Interviewer: The target is a DUF4288 domain-containing protein from Blastopirellula: MSDPSTYFLMVELKPTADSAFNPEEVSGIFTHCFAPTGDFYEAVKMCEAAVAEQKLELVNIEWCILFDTFDWTPEDQAVHSKLRQKSIRTGEVCFGDMITWGDEDEEE

The starting binder is a nanobody, numbered sequentially along its chain: EVQLVESGGGLVQPGRSLTLSCAASGFTVEDYYMGWYRQAPGKQRELVAAIFRRAKSYADSVKGRFTISRDNAKNSIYLQMNSLRPEDTALYYCAREGLPGPDELYVWGQGTQVTVSS

Modelled complex:
């Protein structure tokens, strides 16, 4: 098959003072990412390292699945296509849009 | 059966507001990454706003004007669109992202048309 294996992750992160996010305004982050490997343990370790490089803390991995295992519709695959292809091209973990909350966004 | 039904689209003048609604059945919206997407003619579908648990995000082009929200009791999500501009004209879709499995990753609604015209 032509595409390299990748893992697809959803992770919960927390900003540090050194990150691009202001910890006084952002309490937490969820984001997708791709890890360009077919090995589950390597994907987790790569994700941990990439999170640390961004000066973020990894709080939880919501899922970590081999992207290529499932029969995705073209529309579903296209939603993440740019991010996945960037990860494959660079050989690095690539993060998608970071979805955030602060104290004002907490549900009551 | 898992379904999403959008409503609230229409024709409005620039600067006006609309609220889009997305009613879900067959699953609990609080448990899933949910999003509003839009597709203008001849363009690719783009994410407008997303909500997962307490976290929210917005495309740069709508930040400060649009607000996503969730009503768990009505099992629904909403998109409050303020200060509408002609470039917001599009077919707006509600979507749920699921875990990969034998079912589709995304569940899409049928879309609701928003047209902003002077």
């Amino acid at each position: 098959m032509s595409d390299p294996s990748t893992y697809f992750l959803m992770v919960e992160l927390k900003p540090t003072a050194d990150s691009a996010f202001n910890p006084e305004e952002v309490s937490g982050i969820f984001t997708h990412c791709f890890a360009p490997t077919g090995d589950f343990y390597e994907a987790v370790k790569m994700c941990e390292a990439a999170v640390a490089e961004q000066k973020l803390e990894l709080v939880n991995i919501e899922w970590c699945i081999l992207f290529d295992t499932f029969d995705w519709t073209p529309e579903d695959q296209a939603v993440h296509s740019k991010l996945r292809q960037k990860s494959i091209r660079t050989g690095e973990v690539c993060f998608g849009d970071m979805i955030t909350w602060g104290d004002e966004d907490e549900e009551e | 059966e898992v379904q999403l039904v959008e409503s609230g689209g229409g024709l409005v003048q620039p600067g006006r507001s609309l609220t889009l609604s997305c009613a879900a059945s067959g699953f609990t919206v609080e448990d899933y990454y949910m999003g509003w997407y839009r597709q203008a003619p001849g363009k690719q579908r783009e994410l407008v706003a997303a909500i997962f648990r307490r976290a929210k995000s917005y495309a740069d082009s709508v930040k400060g004007r649009f607000t996503i929200s969730r009503d768990n009791a009505k099992n629904s999500i909403y998109l409050q669109m303020n200060s509408l501009r002609p470039e917001d004209t599009a077919l707006y879709y509600c979507a749920r992202e699921g875990l990969p499995g034998p079912d589709e990753l995304y569940v899409w609604g049928q879309g609701t048309q928003v047209t902003v015209s002077s």

Every structure and binding outcome here is a computer prediction, not a measurement.

After R53->L in the binder's CDR2, does it bind the target more or less avidly?

Designer: Less avidly, by prediction. R53 rests against target F30 and forms a salt bridge with target E62. Leucine gives no reliable pose, plausibly because it cannot supply that charge pairing.

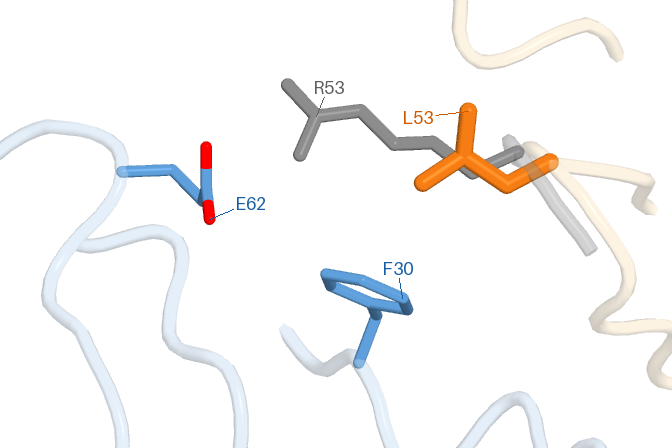
R53->L, with the old side chain in gray, the new one in orange, and target F30 and E62 in blue. Each close-up shows one of several predicted models, with close polar atoms joined by dashes; some don't hold up in repeat predictions, and the text doesn't count them.

Interviewer: Does E97->D, in CDR3, make the binder stickier?

Designer: No, it is predicted to be less sticky. E97 hydrogen-bonds to target H32 and H80 and lies against H32 and W63. The variant's placement is uncertain, but aspartate keeps the charge while being a carbon shorter, so reach may matter.

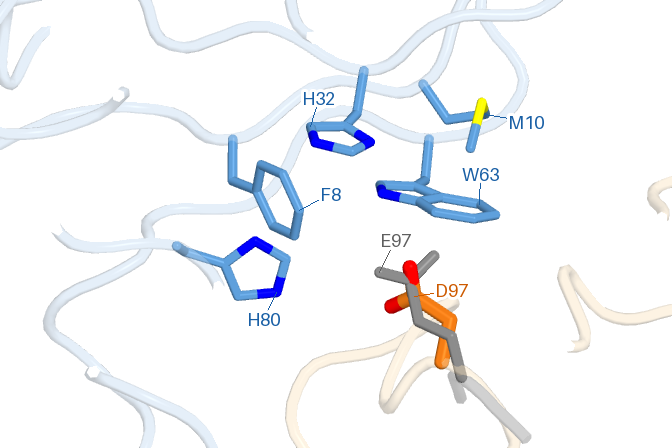
E97->D with target F8, M10, H32, W63 and H80.

Interviewer: With E104->Q in CDR3, would you call the binder stronger or weaker?

Designer: Neither; it is computed to be comparable. Binder E104 touches target T73, whereas glutamine finds no lasting partner. Binder Y106 gains packing against target H80, while binder L105 loses its backbone hydrogen bond to target D76. These shifts may offset each other, and the substitution is not kept.

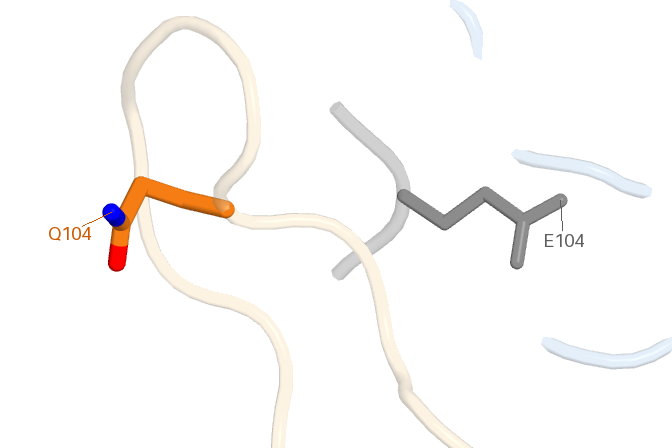
E104->Q, with the old binder laid onto the new pose.

Interviewer: Would R54->L, in CDR2, tighten or loosen the grip?

Designer: Loosen it greatly, in the prediction. R54 lies against target W101, near an acidic stretch, and the leucine variant has no dependable pose. A short, purely nonpolar side chain may suit those surroundings poorly.

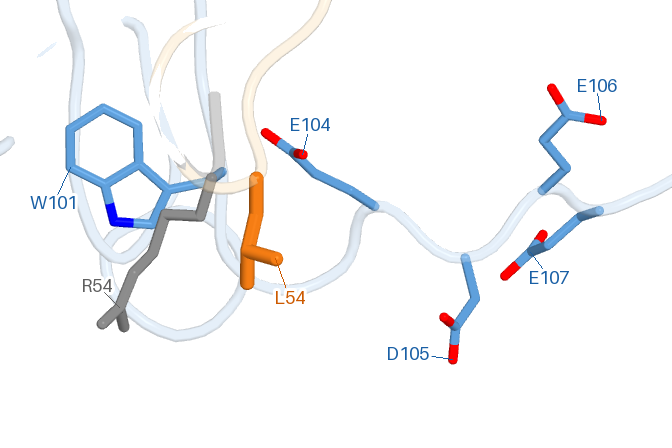
R54->L with target W101, E104, D105, E106 and E107.

Interviewer: Does the A50->L variant, also in CDR2, bind more tightly than the working design?

Designer: No, less tightly, as modelled. A50 only grazes target I99. Leucine might need more room than this spot offers, though the variant cannot be placed well enough to tell.

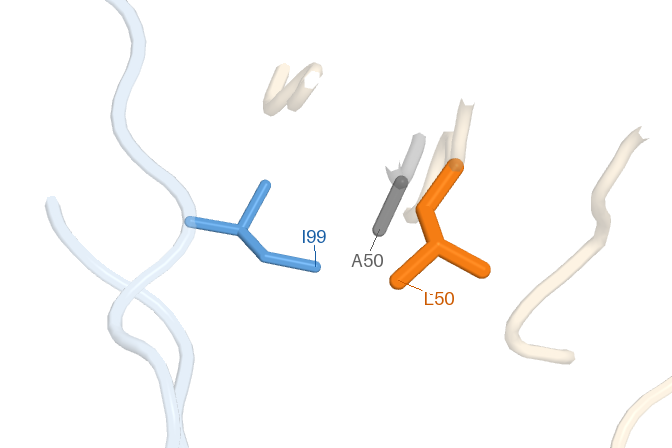
A50->L with target I99.

Interviewer: With R54->Y, would the binder lose grip?

Designer: No, its predicted grip stays about the same. Tyrosine keeps the contact with target W101 and also reaches target D105 and E106. Like arginine and unlike leucine, it offers a flat surface with a polar tip, which may be why it is tolerated. The starting sequence remains the working design.

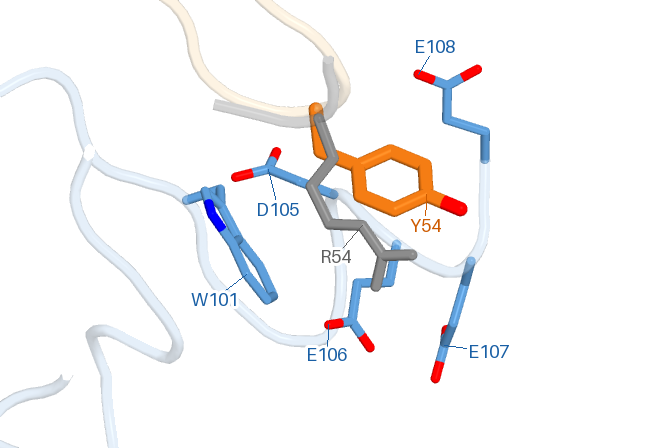
R54->Y with target W101, D105, E106, E107 and E108.

Interviewer: After F52->E in CDR2 together with L105->K in CDR3, is binding more or less avid?

Designer: Far less avid, the prediction says. F52 sits against target M10 and F30, and L105 against target W72 and D76. No trustworthy pose emerges for the variant. Putting charges into largely nonpolar contacts is probably costly, but neither substitution can be blamed separately.

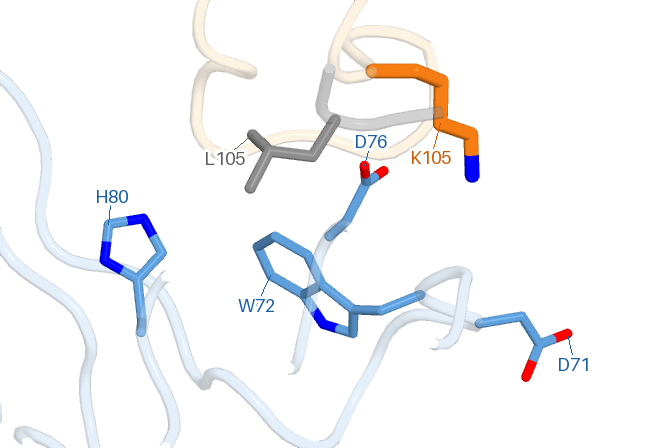
L105->K laid onto the earlier design's pose, with target D71, W72, D76 and H80.

Interviewer: Do A50->S in CDR2 and L99->I in CDR3 make the binder stickier?

Designer: No, it is expected to be less sticky. Serine adds polarity where A50 skims target I99, and isoleucine moves the side chain's branch point where L99 meets target W63. Either could disturb the fit, and without a reliable pose the cause stays open.

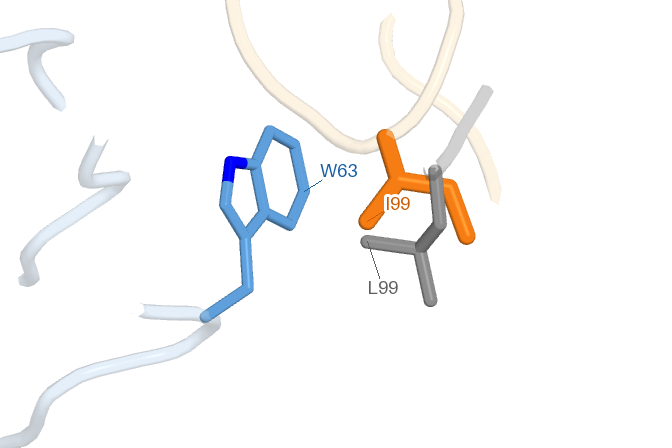
L99->I laid onto the earlier design's pose, with target W63.

Interviewer: With P102->D and L105->F, both in CDR3, is the binder stronger or weaker?

Designer: Stronger, by prediction, and both enter the working design. L105 touches target W72 and D76, whereas F105 settles among target F8, W63, F70 and W72. P102 has no lasting contact, and D102 only brushes target F70.

Some contacts go: binder P100 leaves target F70, binder E104 leaves target T73, and the backbones of binder 105 and 106 no longer hydrogen-bond to target D76. A ring joining an aromatic cluster could outweigh all that, but this round does not separate the substitutions.

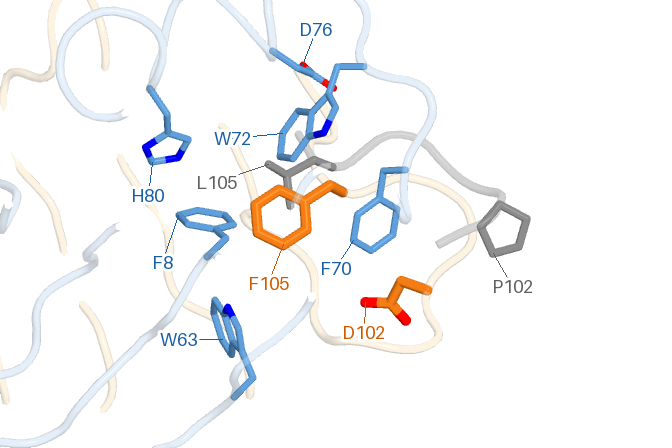
L105->F and P102->D with target F8, W63, F70, W72, D76 and H80.

Interviewer: Would K56->I, in CDR2, tighten or loosen the grip?

Designer: Neither, as computed. Both residues make the same backbone-to-backbone hydrogen bond with target T100, which probably explains why the side chain matters little. K56 stays.

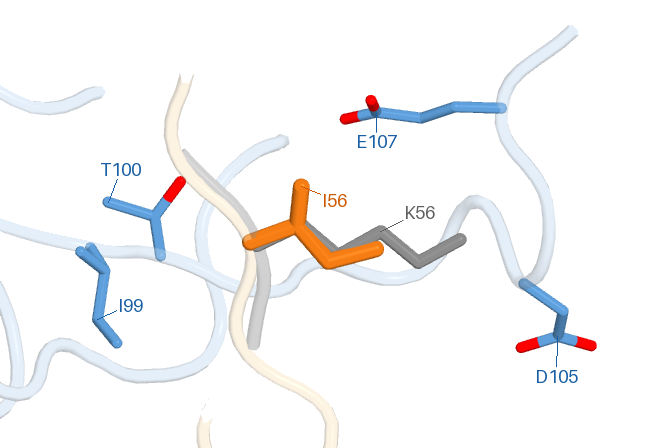
K56->I with target I99, T100, D105 and E107.

Interviewer: Does the E97->L variant bind more tightly than the working design?

Designer: No, far less tightly, in the prediction. Binder E97 lies against target H32 and hydrogen-bonds to it. Leucine's side chain cannot make that bond, and the variant finds no convincing pose. Taken with aspartate, this suggests the position needs both polarity and length.

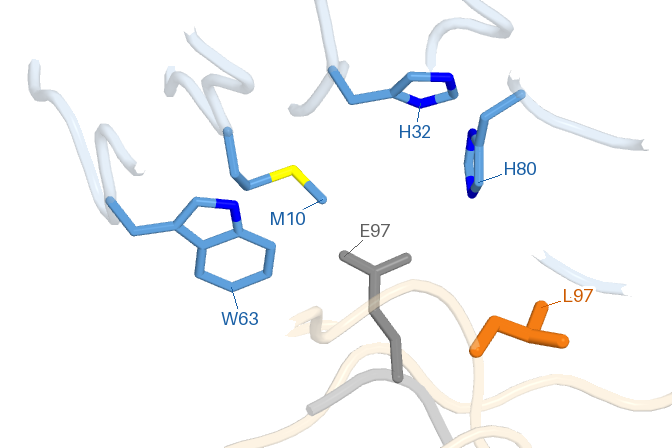
E97->L with target M10, H32, W63 and H80.

Interviewer: With A55->G in CDR2, would the binder lose grip?

Designer: No, its grip is predicted to tighten, so G55 joins the working design. Alanine presses against target F30, I99, T100 and W101. Glycine only skims the last three, while binder F52 gains contact with target I99. Removing the methyl group may let the loop settle more comfortably against the target's strand.

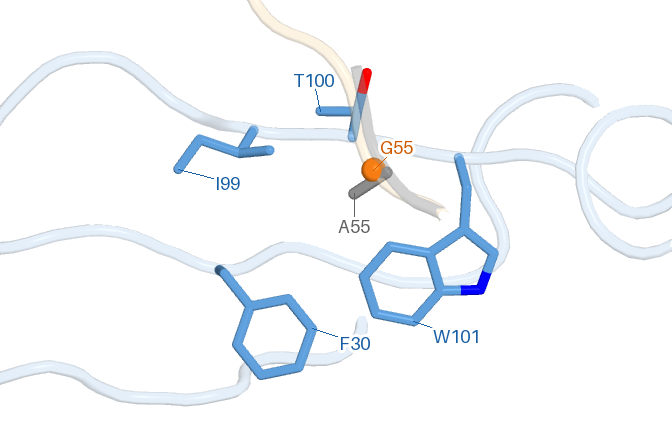
A55->G with target F30, I99, T100 and W101.

Interviewer: After Y33->L in CDR1, does the binder bind more or less avidly?

Designer: More avidly, as modelled, and L33 is carried forward. Tyrosine contacts target M10, H32 and I99, while leucine keeps only I99. Elsewhere, the binder's framework R45 gains a salt bridge with target E75. The smaller side chain may allow a better overall seating, though its own contacts do not explain the gain.

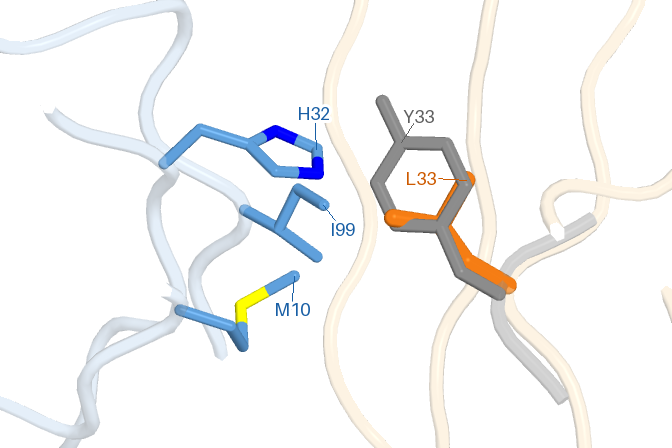
Y33->L with target M10, H32 and I99.

Interviewer: Does F52->M make the binder stickier?

Designer: No, it is computed to be about equally sticky. Phenylalanine lies on target F30 and I99, and methionine on target M10 and F30. This nonpolar patch seems to accept either a ring or a flexible hydrophobic chain. F52 stays.

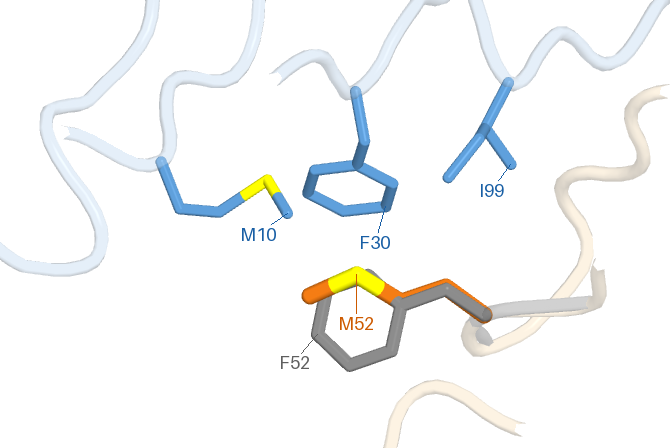
F52->M with target M10, F30 and I99.

Interviewer: With R53->Y, would you call the binder stronger or weaker?

Designer: Weaker, by prediction. Tyrosine still rests on target F30, but the salt bridge to target E62 goes, as does the one between binder R45 and target E75. Since leucine also falls short here, arginine's positive charge probably matters.

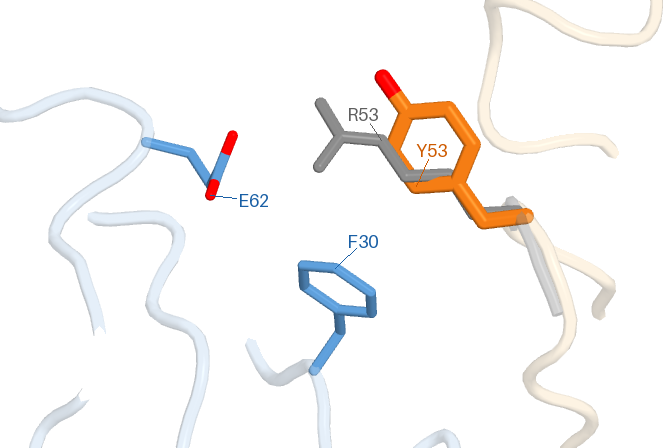
R53->Y with target F30 and E62.

Interviewer: Would F105->M tighten or loosen the grip?

Designer: Neither, the prediction suggests. Methionine keeps phenylalanine's contacts with target F8, F70 and W72 and adds target D76. Binder E97 regains a hydrogen bond to target H80, while binder R45 loses its salt bridge. A ring appears optional if the nonpolar packing survives. The working design keeps F105.

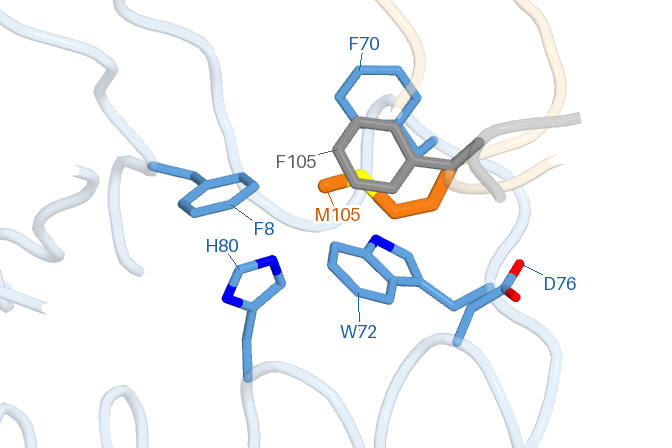
F105->M with target F8, F70, W72, D76 and H80.

Interviewer: Does the F105->N variant bind more tightly than the working design?

Designer: No, less tightly, as modelled. Asparagine gives up the close fit against target F8, F70 and W72, and merely brushes target D71, W72 and D76. Binder Y106 regains its backbone hydrogen bond to target D76, and binder R45 loses its salt bridge. Methionine loses that bridge too without a net cost, so the missing nonpolar packing is the likelier cause.

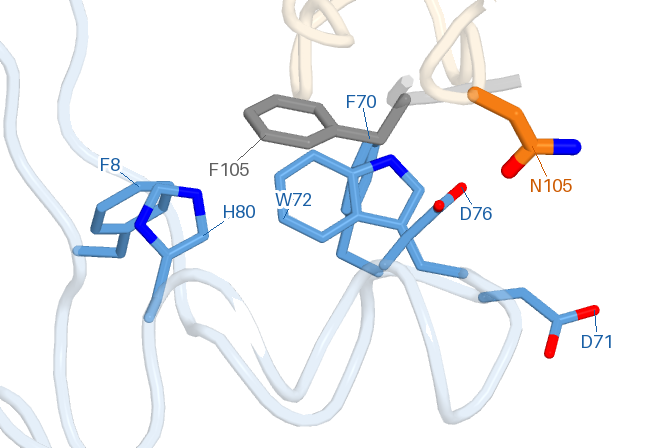
F105->N with target F8, F70, D71, W72, D76 and H80.

Interviewer: With G55->A, now alongside L33, would the binder lose grip?

Designer: Yes, its grip is expected to loosen. Alanine restores close contact with target F30, I99, T100 and W101, but binder F52 leaves target I99 and binder R45 parts from target E75. Glycine comes out ahead with either residue at binder position 33, suggesting that the methyl group hinders the surrounding fit. G55 stays.

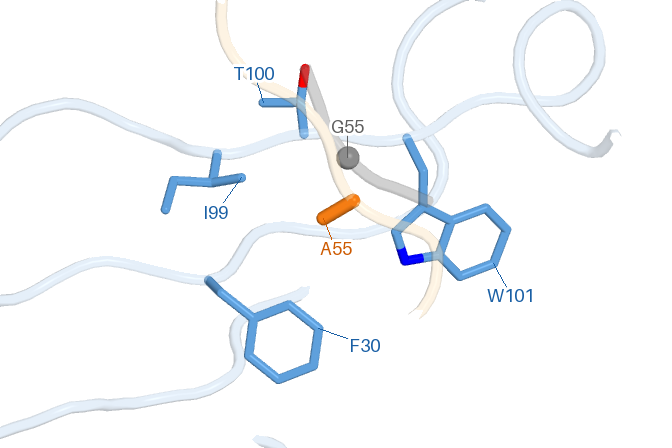
G55->A with target F30, I99, T100 and W101.

Interviewer: Which design is best overall?

Designer: The one carrying Y33->L, A55->G, P102->D and L105->F. It is predicted to bind far better than the start, with moderate confidence in its modelled interface.

Its sequence is: EVQLVESGGGLVQPGRSLTLSCAASGFTVEDYLMGWYRQAPGKQRELVAAIFRRGKSYADSVKGRFTISRDNAKNSIYLQMNSLRPEDTALYYCAREGLPGDDEFYVWGQGTQVTVSS

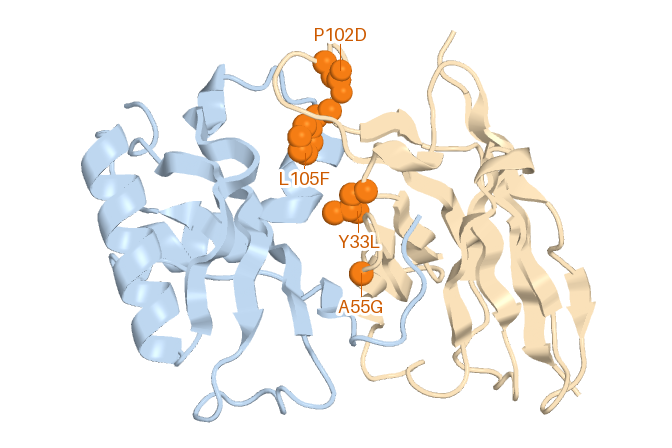
The whole final complex, with the target in pale blue, the binder in pale orange, and side chains that differ from the start as orange spheres.

Interviewer: What does this target want from a binder?

Designer: The predictions favor nonpolar packing supported by well-placed polar contacts. In the binder's CDR3, they favor a sizeable hydrophobic residue at 105, phenylalanine or methionine, against target F8, F70 and W72, and glutamate at 97 to hydrogen-bond with target H32. What binder D102 contributes alone is unresolved.

In CDR2, they favor phenylalanine or methionine at 52 against target F30, arginine at 53 for target E62, arginine or tyrosine at 54 beside target W101, and glycine at 55. Binder position 56 holds target T100 through its backbone and accepts lysine or isoleucine. In CDR1, leucine is preferred to tyrosine at 33, next to target I99.

The modelled interface also uses binder P100 against target W63, I65 and F70, binder S57 at target M98 and I99, and binder R45, Y106 and W108 along the target helix bearing E75, D76, V79 and H80. No round varies these, so their preferences are unknown.

The predictions disfavor removing the charge at binder 53, shortening the glutamate at 97 or making it nonpolar, leucine at 50 or 54, and asparagine at 105. They also disfavor F52->E paired with L105->K, and A50->S paired with L99->I. At binder 33 and 55 they favor the smaller residue even though it touches less of the target, so judge a side chain by how the whole interface fits around it.